# Editing a nanobody against a bacterial cupin

The starting design is a 122-residue nanobody directed at a bacterial cupin type-2 domain-containing protein. Every structure and binding outcome described here comes from computational prediction, with nothing measured. Residues are numbered sequentially along each chain, without an antibody numbering scheme.

Target sequence: MIVRQAEVVPFDFYGLEIRDYTARQEGSSSVAEIIVPGGAGHPEAWSKRSDKYYYLISGQILFNIDGDPITLNAGDLCVIKKGQHFSYSNNSVEPARMILVHTPSFDLESEVIMEYKA

Starting nanobody: QVQLAESGGGLVQAGGSLRLSCAASGRLDSAGQMGWFRQAPGKERDFVAGIWLSNGNTYYADSVKGRFTITRDNYKNTLYLQMDSLKPEDTAVYYCKGYTWDEELRRIIAVWGQGTLVTVSS

Modelled complex:
């Protein structure tokens, strides 16, 4: 089975451009491509269900994982285990491009986004 | 509808300082970020500095790191950019950005201010 990029409609999440290649499939894992514009990023979150594998194709991303800052460079893999808190930002003016794998597959109900409570 | 209003721009000599403010009227998304972007004449709008509202973590473009400081006053619902050691290449219109929930679209959308001009003379 082949999923063609032209057939995957991207969606916006906090300025991220996300193509979920496996959205229309059942399987043990999910695969998406993420374009991260300069200054964009992912809010602090964690998963009740899935490990996340971020492979950086191009650019540079600063991750924060359980409070520890880690810079991801092109060709690097970042693994975020189920239950770990993460956020990331693109501190460059140039966009970054990543592949994201979830295993088990992505489930929106299992994702927890952290919010500031006054 | 959330409105963002920038202020504090002006003319300053190279090596000088300015402090920009961005007042938010309305509720911003508490999980997202606020940030400063700038646009020089004939160029794209570029990232300058950001802050995550959930935990206060800050991040900066390389070109301003160590010279610019982003802060937020939660009580005043106001974002600041302290700009020190200004250079002529910092000349731009500076924009504030945030995120809010849009009831009609049922999604988080970006909100931009109208901008404030900073001119750094040599």
């Amino acid at each position: 089975m082949i999923v063609r990029q032209a057939e995957v409609v991207p969606f916006d999440f906090y300025g991220l451009e996300i193509r979920d290649y496996t959205a229309r499939q059942e399987g043990s894992s999910s695969v998406a491509e993420i374009i991260v514009p300069g200054g964009a990023g992912h809010p602090e979150a964690w998963s009740k269900r899935s490990d996340k594998y971020y492979y950086l194709i191009s650019g540079q991303i600063l991750f924060n994982i359980d409070g520890d800052p880690i810079t991801l460079n092109a060709g690097d893999l970042c693994v975020i285990k189920k239950g770990q808190h993460f956020s990331y930002s693109n501190n460059s003016v140039e966009p970054a491009r990543m592949i994201l794998v979830h295993t088990p597959s992505f489930d929106l109900e299992s994702e927890v986004i952290m919010e500031y409570k006054a | 509808q959330v409105q963002l209003a920038e202020s504090g721009g002006g003319l300053v000599q190279a090596g000088g300082s300015l402090r920009l403010s961005c007042a938010a009227s309305g509720r911003l998304d508490s999980a997202g970020q606020m940030g400063w972007f700038r646009q020089a004449p004939g160029k794209e709008r570029d990232f300058v500095a950001g802050i995550w509202l959930s935990n206060g973590n800050t991040y900066y473009a390389d070109s301003v790191k160590g010279r610019f400081t982003i802060t937020r006053d939660n009580y005043k619902n106001t974002l600041y950019l302290q700009m020190d050691s200004l250079k002529p290449e910092d000349t731009a219109v500076y924009y504030c950005k945030g995120y809010t929930w849009d009831e009609e679209l049922r999604r988080i959308i970006a909100v931009w201010g109208q901008g404030t001009l900073v001119t750094v003379s040599s």

All three binding loops meet the target. In CDR1, Asp29 lies against the target's Tyr14 and hydrogen-bonds to it, though it also sits near the like-charged Glu115. The binder's Ser30 pairs backbone to backbone with the target's Tyr116, while its Ala31 touches Glu115 and its Gln33 hydrogen-bonds to the backbone of Gly39.

In CDR2, Trp52 covers the target's Gly41, His42 and Pro43. The binder's Ser54 rests against Glu115, its Asn55 hydrogen-bonds to Glu44, and its Tyr59 spans Gly39, Ser89 and Asn91. From CDR3, Tyr99 and Ile108 converge on the target's Tyr14. The framework contributes too, with Asp46 against the target's Val93 and Phe47 against Gly38, Gly39 and Asn91.

Each candidate carries one edit and is compared with the incumbent, the best design so far.

## Alanine 31 to glycine

If alanine 31 is changed to glycine, binding is predicted to weaken sharply. The alanine in CDR1 sits against the target's Glu115, whereas glycine only grazes that residue and Tyr14, Pro43, Ile113 and Met114. Removing the methyl group takes away a contact and frees the backbone, and either could plausibly unsettle the loop. The starting design remains the incumbent.

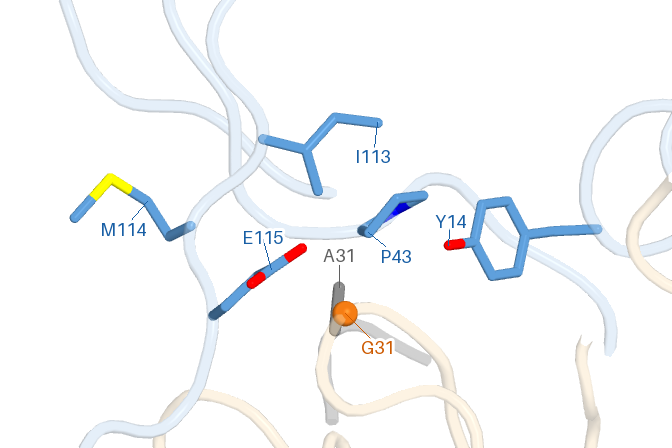
Alanine 31 to glycine, with the old side chain in gray, the new one in orange and the target's Tyr14, Pro43, Ile113, Met114 and Glu115 in blue. The close-ups each come from a single predicted structure, whose polar contacts are dashed; a bond that most other predictions lack is treated as absent in the text.

## Isoleucine 108 to valine

Changing isoleucine 108 to valine makes predicted binding stronger. Both side chains lie against the target's Tyr14, so the contacts alone do not explain the gain. Valine keeps the branch at the beta carbon but is one carbon shorter, which may let it fit more comfortably beside the ring. This candidate becomes the incumbent, and Val108 is carried forward.

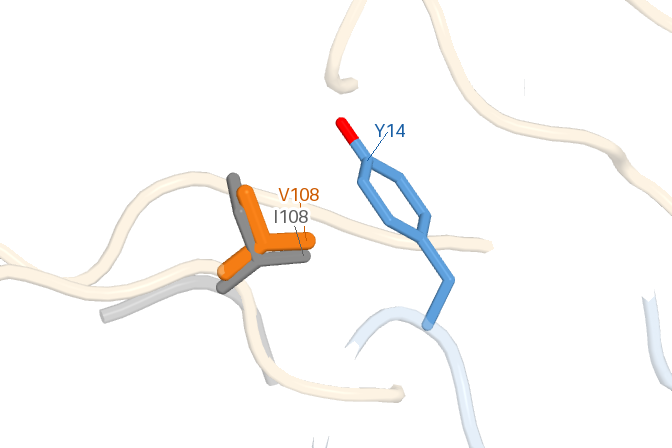
Isoleucine 108 to valine, beside the target's Tyr14.

## Valine 108 to threonine

The computed effect of valine 108 to threonine is roughly neutral. Threonine has nearly the shape of valine, with a hydroxyl replacing one methyl, and it keeps the contact with the target's Tyr14. This suggests that compact shape matters more here than a wholly nonpolar surface. The incumbent keeps valine.

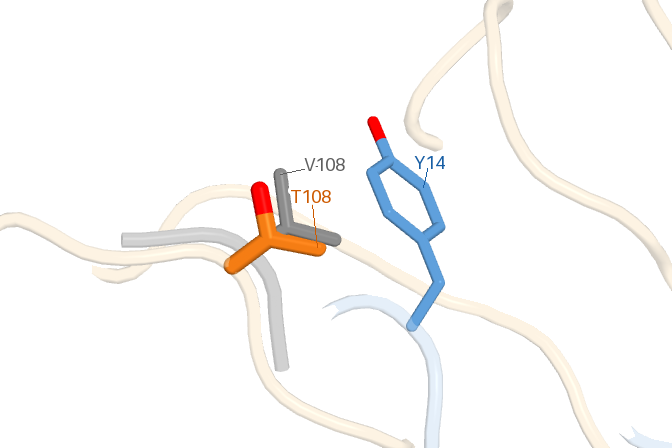
Valine 108 to threonine, with the target's Tyr14.

## Asparagine 55 to aspartate

Against the incumbent, the predicted outcome for asparagine 55 to aspartate is a large loss. The asparagine hydrogen-bonds to the target's Glu44, but aspartate finds no lasting partner, and the binder's Ser54 also loses touch with Glu115. An amide can donate a hydrogen bond to glutamate. A carboxylate normally cannot, and its negative charge probably repels this acidic patch. Asn55 stays.

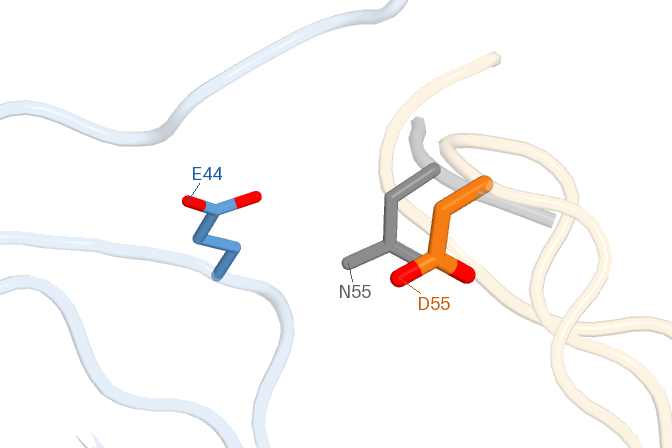
Asparagine 55 to aspartate, near the target's Glu44.

## Tyrosine 59 to isoleucine

Predicted affinity for the tyrosine 59 to isoleucine variant drops steeply. Tyrosine hydrogen-bonds to the backbone of the target's Gly39 and lies across Gly39, Ser89 and Asn91, of which isoleucine reaches only Asn91.

Other contacts go as well: the binder's Asp46 leaves Val93, its Phe47 leaves Asn91, and its Ser54 trades Glu115 for Tyr116. The tyrosine's broad ring and hydrogen bond appear to help seat the surrounding interface, and the incumbent retains it.

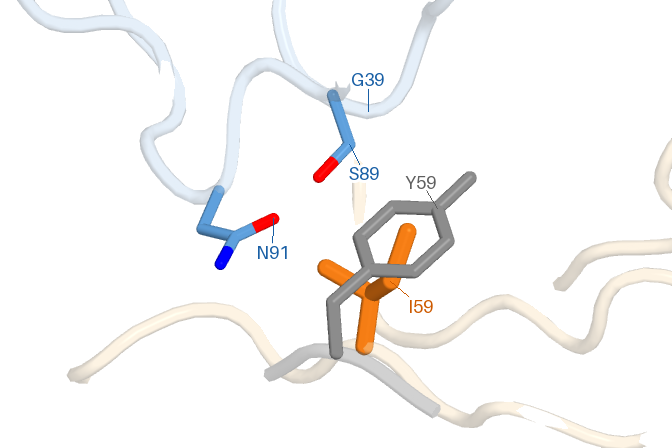
Tyrosine 59 to isoleucine, with the target's Gly39, Ser89 and Asn91.

## Serine 54 to aspartate

Introduced into the binder, serine 54 to aspartate severely compromises the expected affinity. Serine rests against the target's Glu115, but with aspartate the complex cannot be placed reliably, so there are no new contacts to interpret. A larger side chain may be hard to accommodate, and a negative charge beside glutamate would add to the difficulty. The edit is dropped.

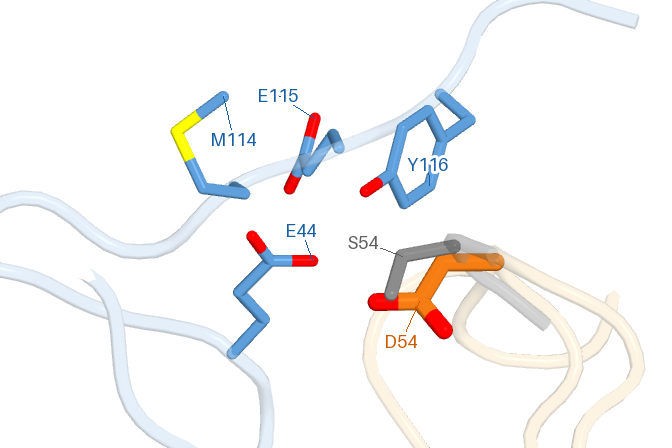
Serine 54 to aspartate, with the target's Glu44, Met114, Glu115 and Tyr116.

## Arginine 107 to histidine

If arginine 107 is replaced by histidine, modelled binding stays about the same. The arginine in CDR3 only brushes the target's Asp12, while histidine forms a hydrogen bond to that residue's backbone. The new bond may simply offset the loss of a positive charge near an acid. Arg107 remains in the incumbent.

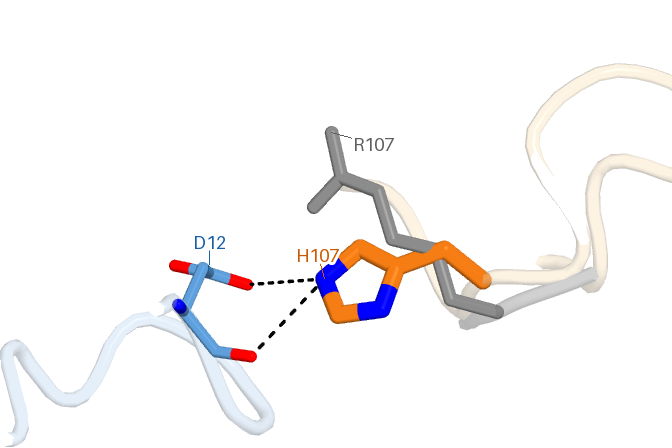
Arginine 107 to histidine, next to the target's Asp12.

## Valine 108 to methionine

Changing valine 108 to methionine makes predicted binding much weaker. Valine sits against the target's Tyr14, whereas the methionine variant has no dependable binding pose. Methionine is hydrophobic too, but it is longer, more flexible and unbranched. Together with the isoleucine and threonine results, this points to a preference for short, beta-branched side chains. Val108 is kept.

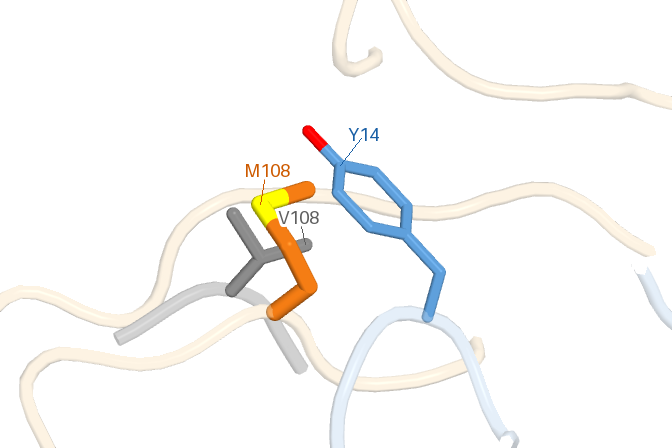
Valine 108 to methionine, alongside the target's Tyr14.

## Serine 54 to tyrosine

The modelled effect of serine 54 to tyrosine is strongly detrimental. Tyrosine extends the serine's contact with the target's Glu115 to Glu44 and Met114, and the binder's Ser30 gains a hydrogen bond to the backbone of Tyr116. However, the binder's Asn55 loses its bond to Glu44.

A wider contact surface does not guarantee a better fit. Since uncharged tyrosine and charged aspartate both fare poorly, limited room is a plausible common cause. The incumbent is unchanged.

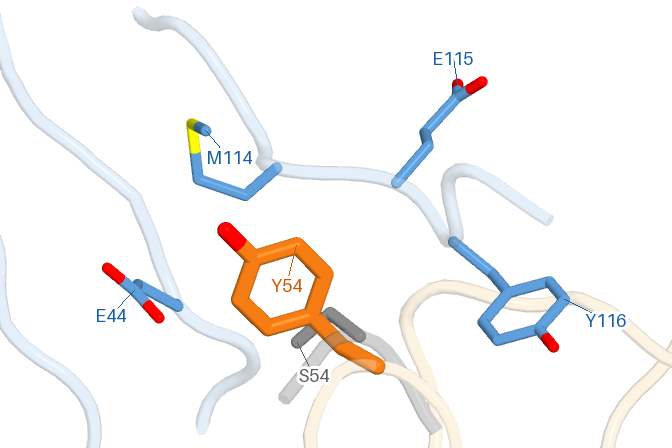
Serine 54 to tyrosine, among the target's Glu44, Met114, Glu115 and Tyr116.

## Glycine 32 to serine

Relative to the incumbent, the computed outcome for glycine 32 to serine is a heavy loss. The glycine makes only glancing contact with the target's Tyr14, yet with serine the prediction settles on no trustworthy arrangement. Glycine takes little space and allows backbone angles that other residues resist, so CDR1 may depend on either property. Gly32 stays.

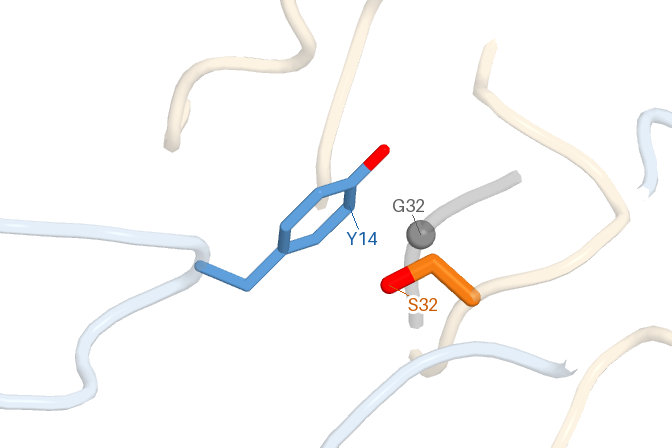
Glycine 32 to serine, near the target's Tyr14.

## Glycine 32 to methionine

Predicted affinity for the glycine 32 to methionine variant falls a long way. Where glycine skims the target's Tyr14, methionine presses against Tyr14, Gly41, His42 and Pro43, and the nanobody shifts on the target.

The binder's Phe37, Phe47 and Trp52 pick up contacts with Asn91, Leu62 and Glu44, respectively. Meanwhile its Asp29 loses both its hydrogen bond and its packing with Tyr14, and its Asp46 leaves Val93. Making room for a side chain seems to cost more than the new contacts repay, and the incumbent keeps glycine.

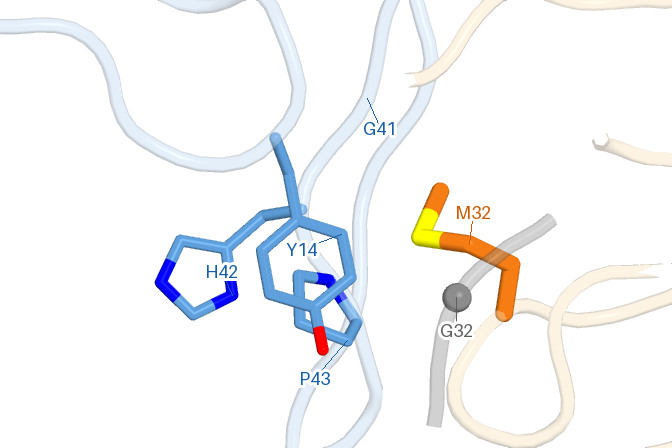
Glycine 32 to methionine, with the target's Tyr14, Gly41, His42 and Pro43.

## Tyrosine 59 to glutamate

Introducing tyrosine 59 to glutamate gives a greatly reduced predicted affinity. Glutamate still touches the target's Ser89 and Asn91 and adds a hydrogen bond to Asn91, but it gives up both the packing and the backbone hydrogen bond at Gly39. Isoleucine loses those same interactions, which suggests that reaching Gly39 is an important part of the tyrosine's role. Tyr59 is retained.

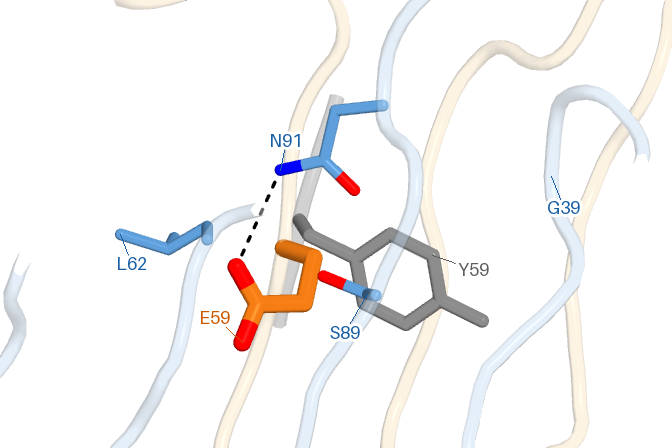
Tyrosine 59 to glutamate, with the target's Gly39, Leu62, Ser89 and Asn91.

## Leucine 53 to valine

If leucine 53 becomes valine, binding is expected to stay much the same. Either side chain makes only marginal contact with the target's Tyr116, so shortening this CDR2 residue apparently removes little that the interface uses. The incumbent keeps leucine.

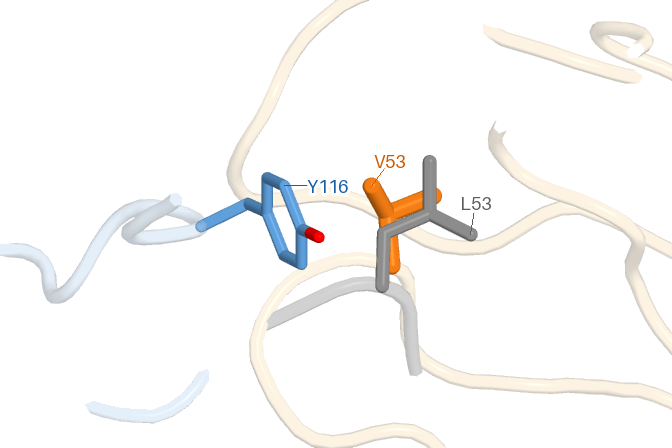
Leucine 53 to valine, near the target's Tyr116.

## Tryptophan 52 to isoleucine

Changing tryptophan 52 to isoleucine makes modelled binding stronger. The tryptophan covers the target's Gly41, His42 and Pro43, while isoleucine merely grazes Ser87 and Tyr88.

The neighboring binder residues rearrange. Gln33 now lies against the target's Gly41, and Ser54 gains a contact with Met114 and a hydrogen bond to Glu44, which Asn55 no longer bonds to. The gain may therefore be indirect, with removal of the bulky ring letting the loops settle more favorably. This candidate becomes the incumbent, carrying both Ile52 and Val108.

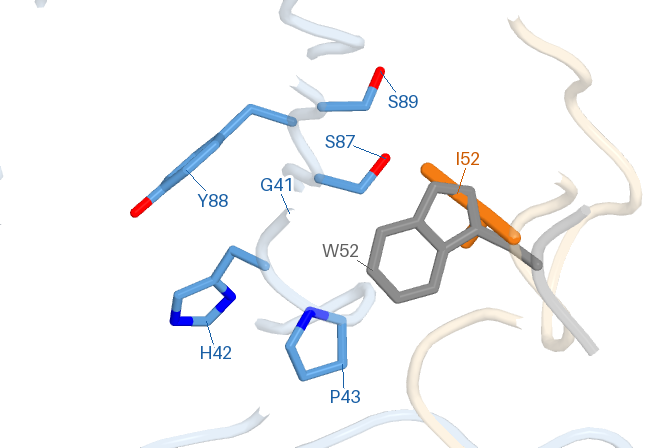
Tryptophan 52 to isoleucine, with the target's Gly41, His42, Pro43, Ser87, Tyr88 and Ser89.

## Tyrosine 99 to proline

The predicted effect of tyrosine 99 to proline is severely detrimental. The tyrosine lies against the target's Tyr14 and hydrogen-bonds to its backbone, and the proline variant yields no credible docking arrangement. Proline removes the aromatic ring and hydroxyl while also constraining the CDR3 backbone, and this one edit cannot separate those effects. Tyr99 stays.

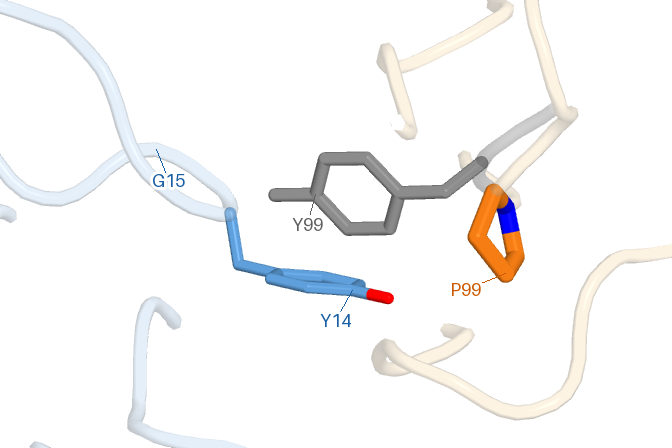
Tyrosine 99 to proline, with the variant laid onto the earlier design's pose beside the target's Tyr14 and Gly15.

## Leucine 53 to methionine

Compared with the incumbent, the expected outcome for leucine 53 to methionine is a major loss. Leucine hardly reaches the target's Tyr116, yet with methionine the binding pose becomes uncertain. So faint a contact does not explain the result. A branched side chain may help support CDR2, although valine was tried with Trp52 still present, so the comparison is imperfect. Leu53 is kept.

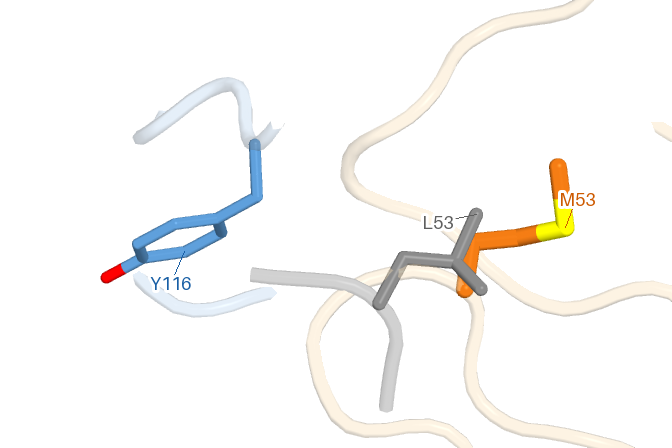
Leucine 53 to methionine, with the target's Tyr116.

## Glycine 32 to isoleucine

Predicted affinity for the glycine 32 to isoleucine variant goes down sharply. In this incumbent, glycine lightly touches the target's Tyr14 and Pro43, and with isoleucine no reliable complex emerges. Small polar, long flexible and branched replacements have all fared badly, consistent with a need for glycine's small size or backbone freedom. The edit is not carried forward.

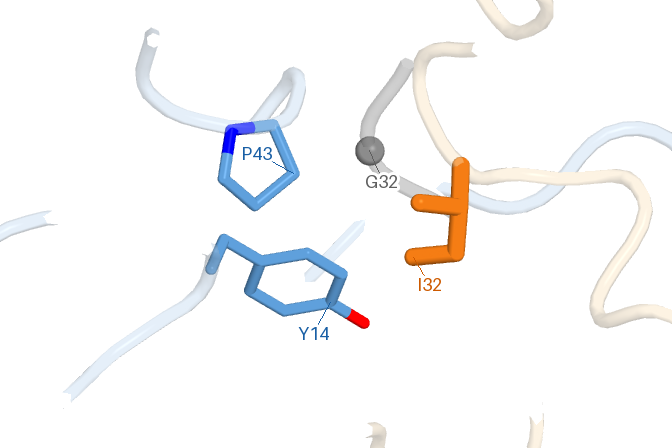
Glycine 32 to isoleucine, with the variant laid onto the earlier design's pose near the target's Tyr14 and Pro43.

## Serine 54 to histidine

Introduced into the binder, serine 54 to histidine leaves the computed affinity badly compromised. The serine now hydrogen-bonds to the target's Glu44 and nestles against Met114 and Glu115, whereas the histidine variant cannot be positioned with confidence. Histidine can also donate a hydrogen bond, but its ring is probably too large, in keeping with the aspartate and tyrosine results. Ser54 stays.

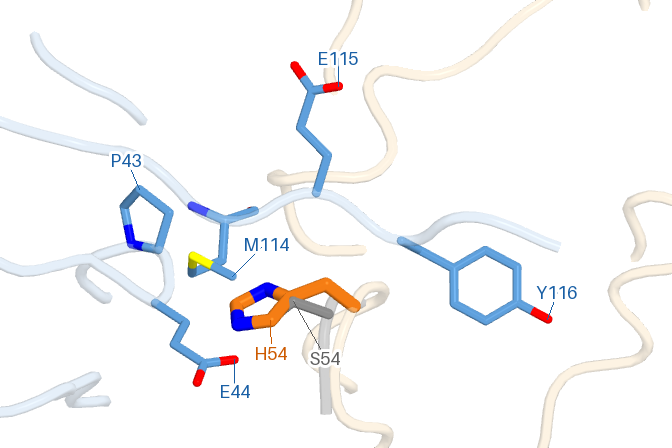
Serine 54 to histidine, with the variant laid onto the earlier design's pose among the target's Pro43, Glu44, Met114, Glu115 and Tyr116.

## Valine 108 to methionine, in the Ile52 design

If valine 108 is changed to methionine with Ile52 in place, binding is predicted to weaken greatly. Valine still rests against the target's Tyr14, and methionine again leaves the complex without a dependable pose. The preference for a compact side chain here seems to survive the CDR2 rearrangement. The incumbent stands.

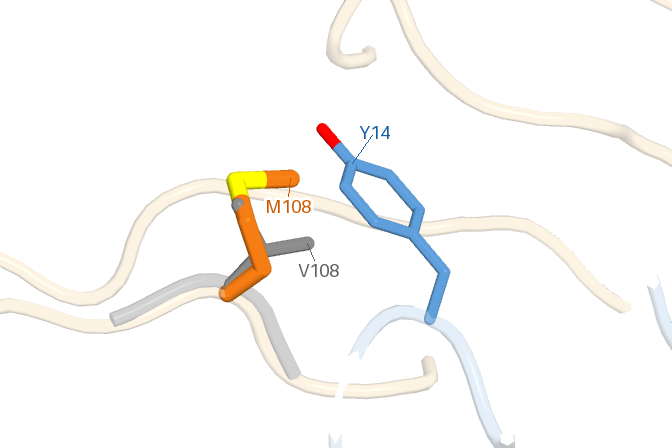
Valine 108 to methionine, with the variant laid onto the earlier design's pose beside the target's Tyr14.

## The resulting design

The best design overall carries two edits, isoleucine 108 to valine and tryptophan 52 to isoleucine. It is predicted to bind better than the starting nanobody, and its interface is modelled with confidence.

Final nanobody: QVQLAESGGGLVQAGGSLRLSCAASGRLDSAGQMGWFRQAPGKERDFVAGIILSNGNTYYADSVKGRFTITRDNYKNTLYLQMDSLKPEDTAVYYCKGYTWDEELRRVIAVWGQGTLVTVSS

Several unedited binder residues have contacts not seen at the start. Arg107 forms a salt bridge with the target's Asp12, Ser30 hydrogen-bonds to Glu115, Asn74 hydrogen-bonds to Tyr116, Phe37 touches Gly39, and the backbone of Tyr60 bonds to Asn91.

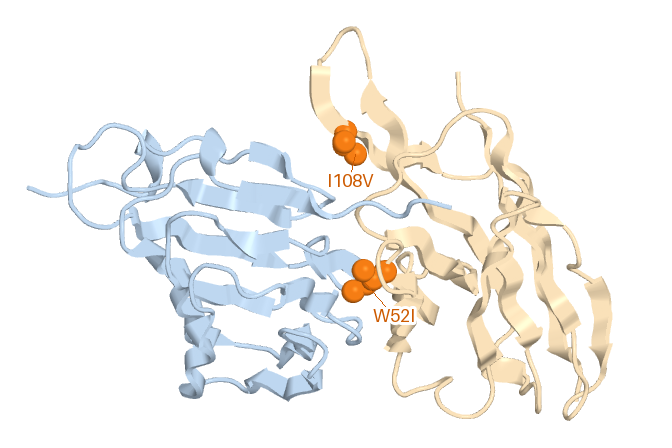
The whole final complex, with the target in pale blue, the binder in pale orange and the side chains that differ from the start as orange spheres.

## What this target wants from a binder

The predictions favor a close fit around the target's Tyr14, supplied by the binder's Asp29, Tyr99 and a short, beta-branched residue at 108. Valine and threonine serve about equally there, isoleucine less well and methionine poorly. Proline is disfavored at 99.

Across the target's Gly39, Ser89 and Asn91, they favor tyrosine at binder position 59, with a ring for packing and a hydrogen bond to the Gly39 backbone. Framework residues Phe37, Asp46 and Phe47 border this patch, though none was varied.

Near the target's Glu44 and Glu115, they favor small, neutral side chains: alanine over glycine at binder position 31, serine at 54 and asparagine over aspartate at 55. Avoid acids at 54 and 55, and bulky rings at 54.

Elsewhere in the binder, the predictions favor glycine at 32, isoleucine over tryptophan at 52, and leucine or valine over methionine at 53. Position 107 tolerates arginine or histidine, at least with Trp52 present. Above all, avoid adding bulk merely to touch more of the target, since both predicted gains come from smaller side chains.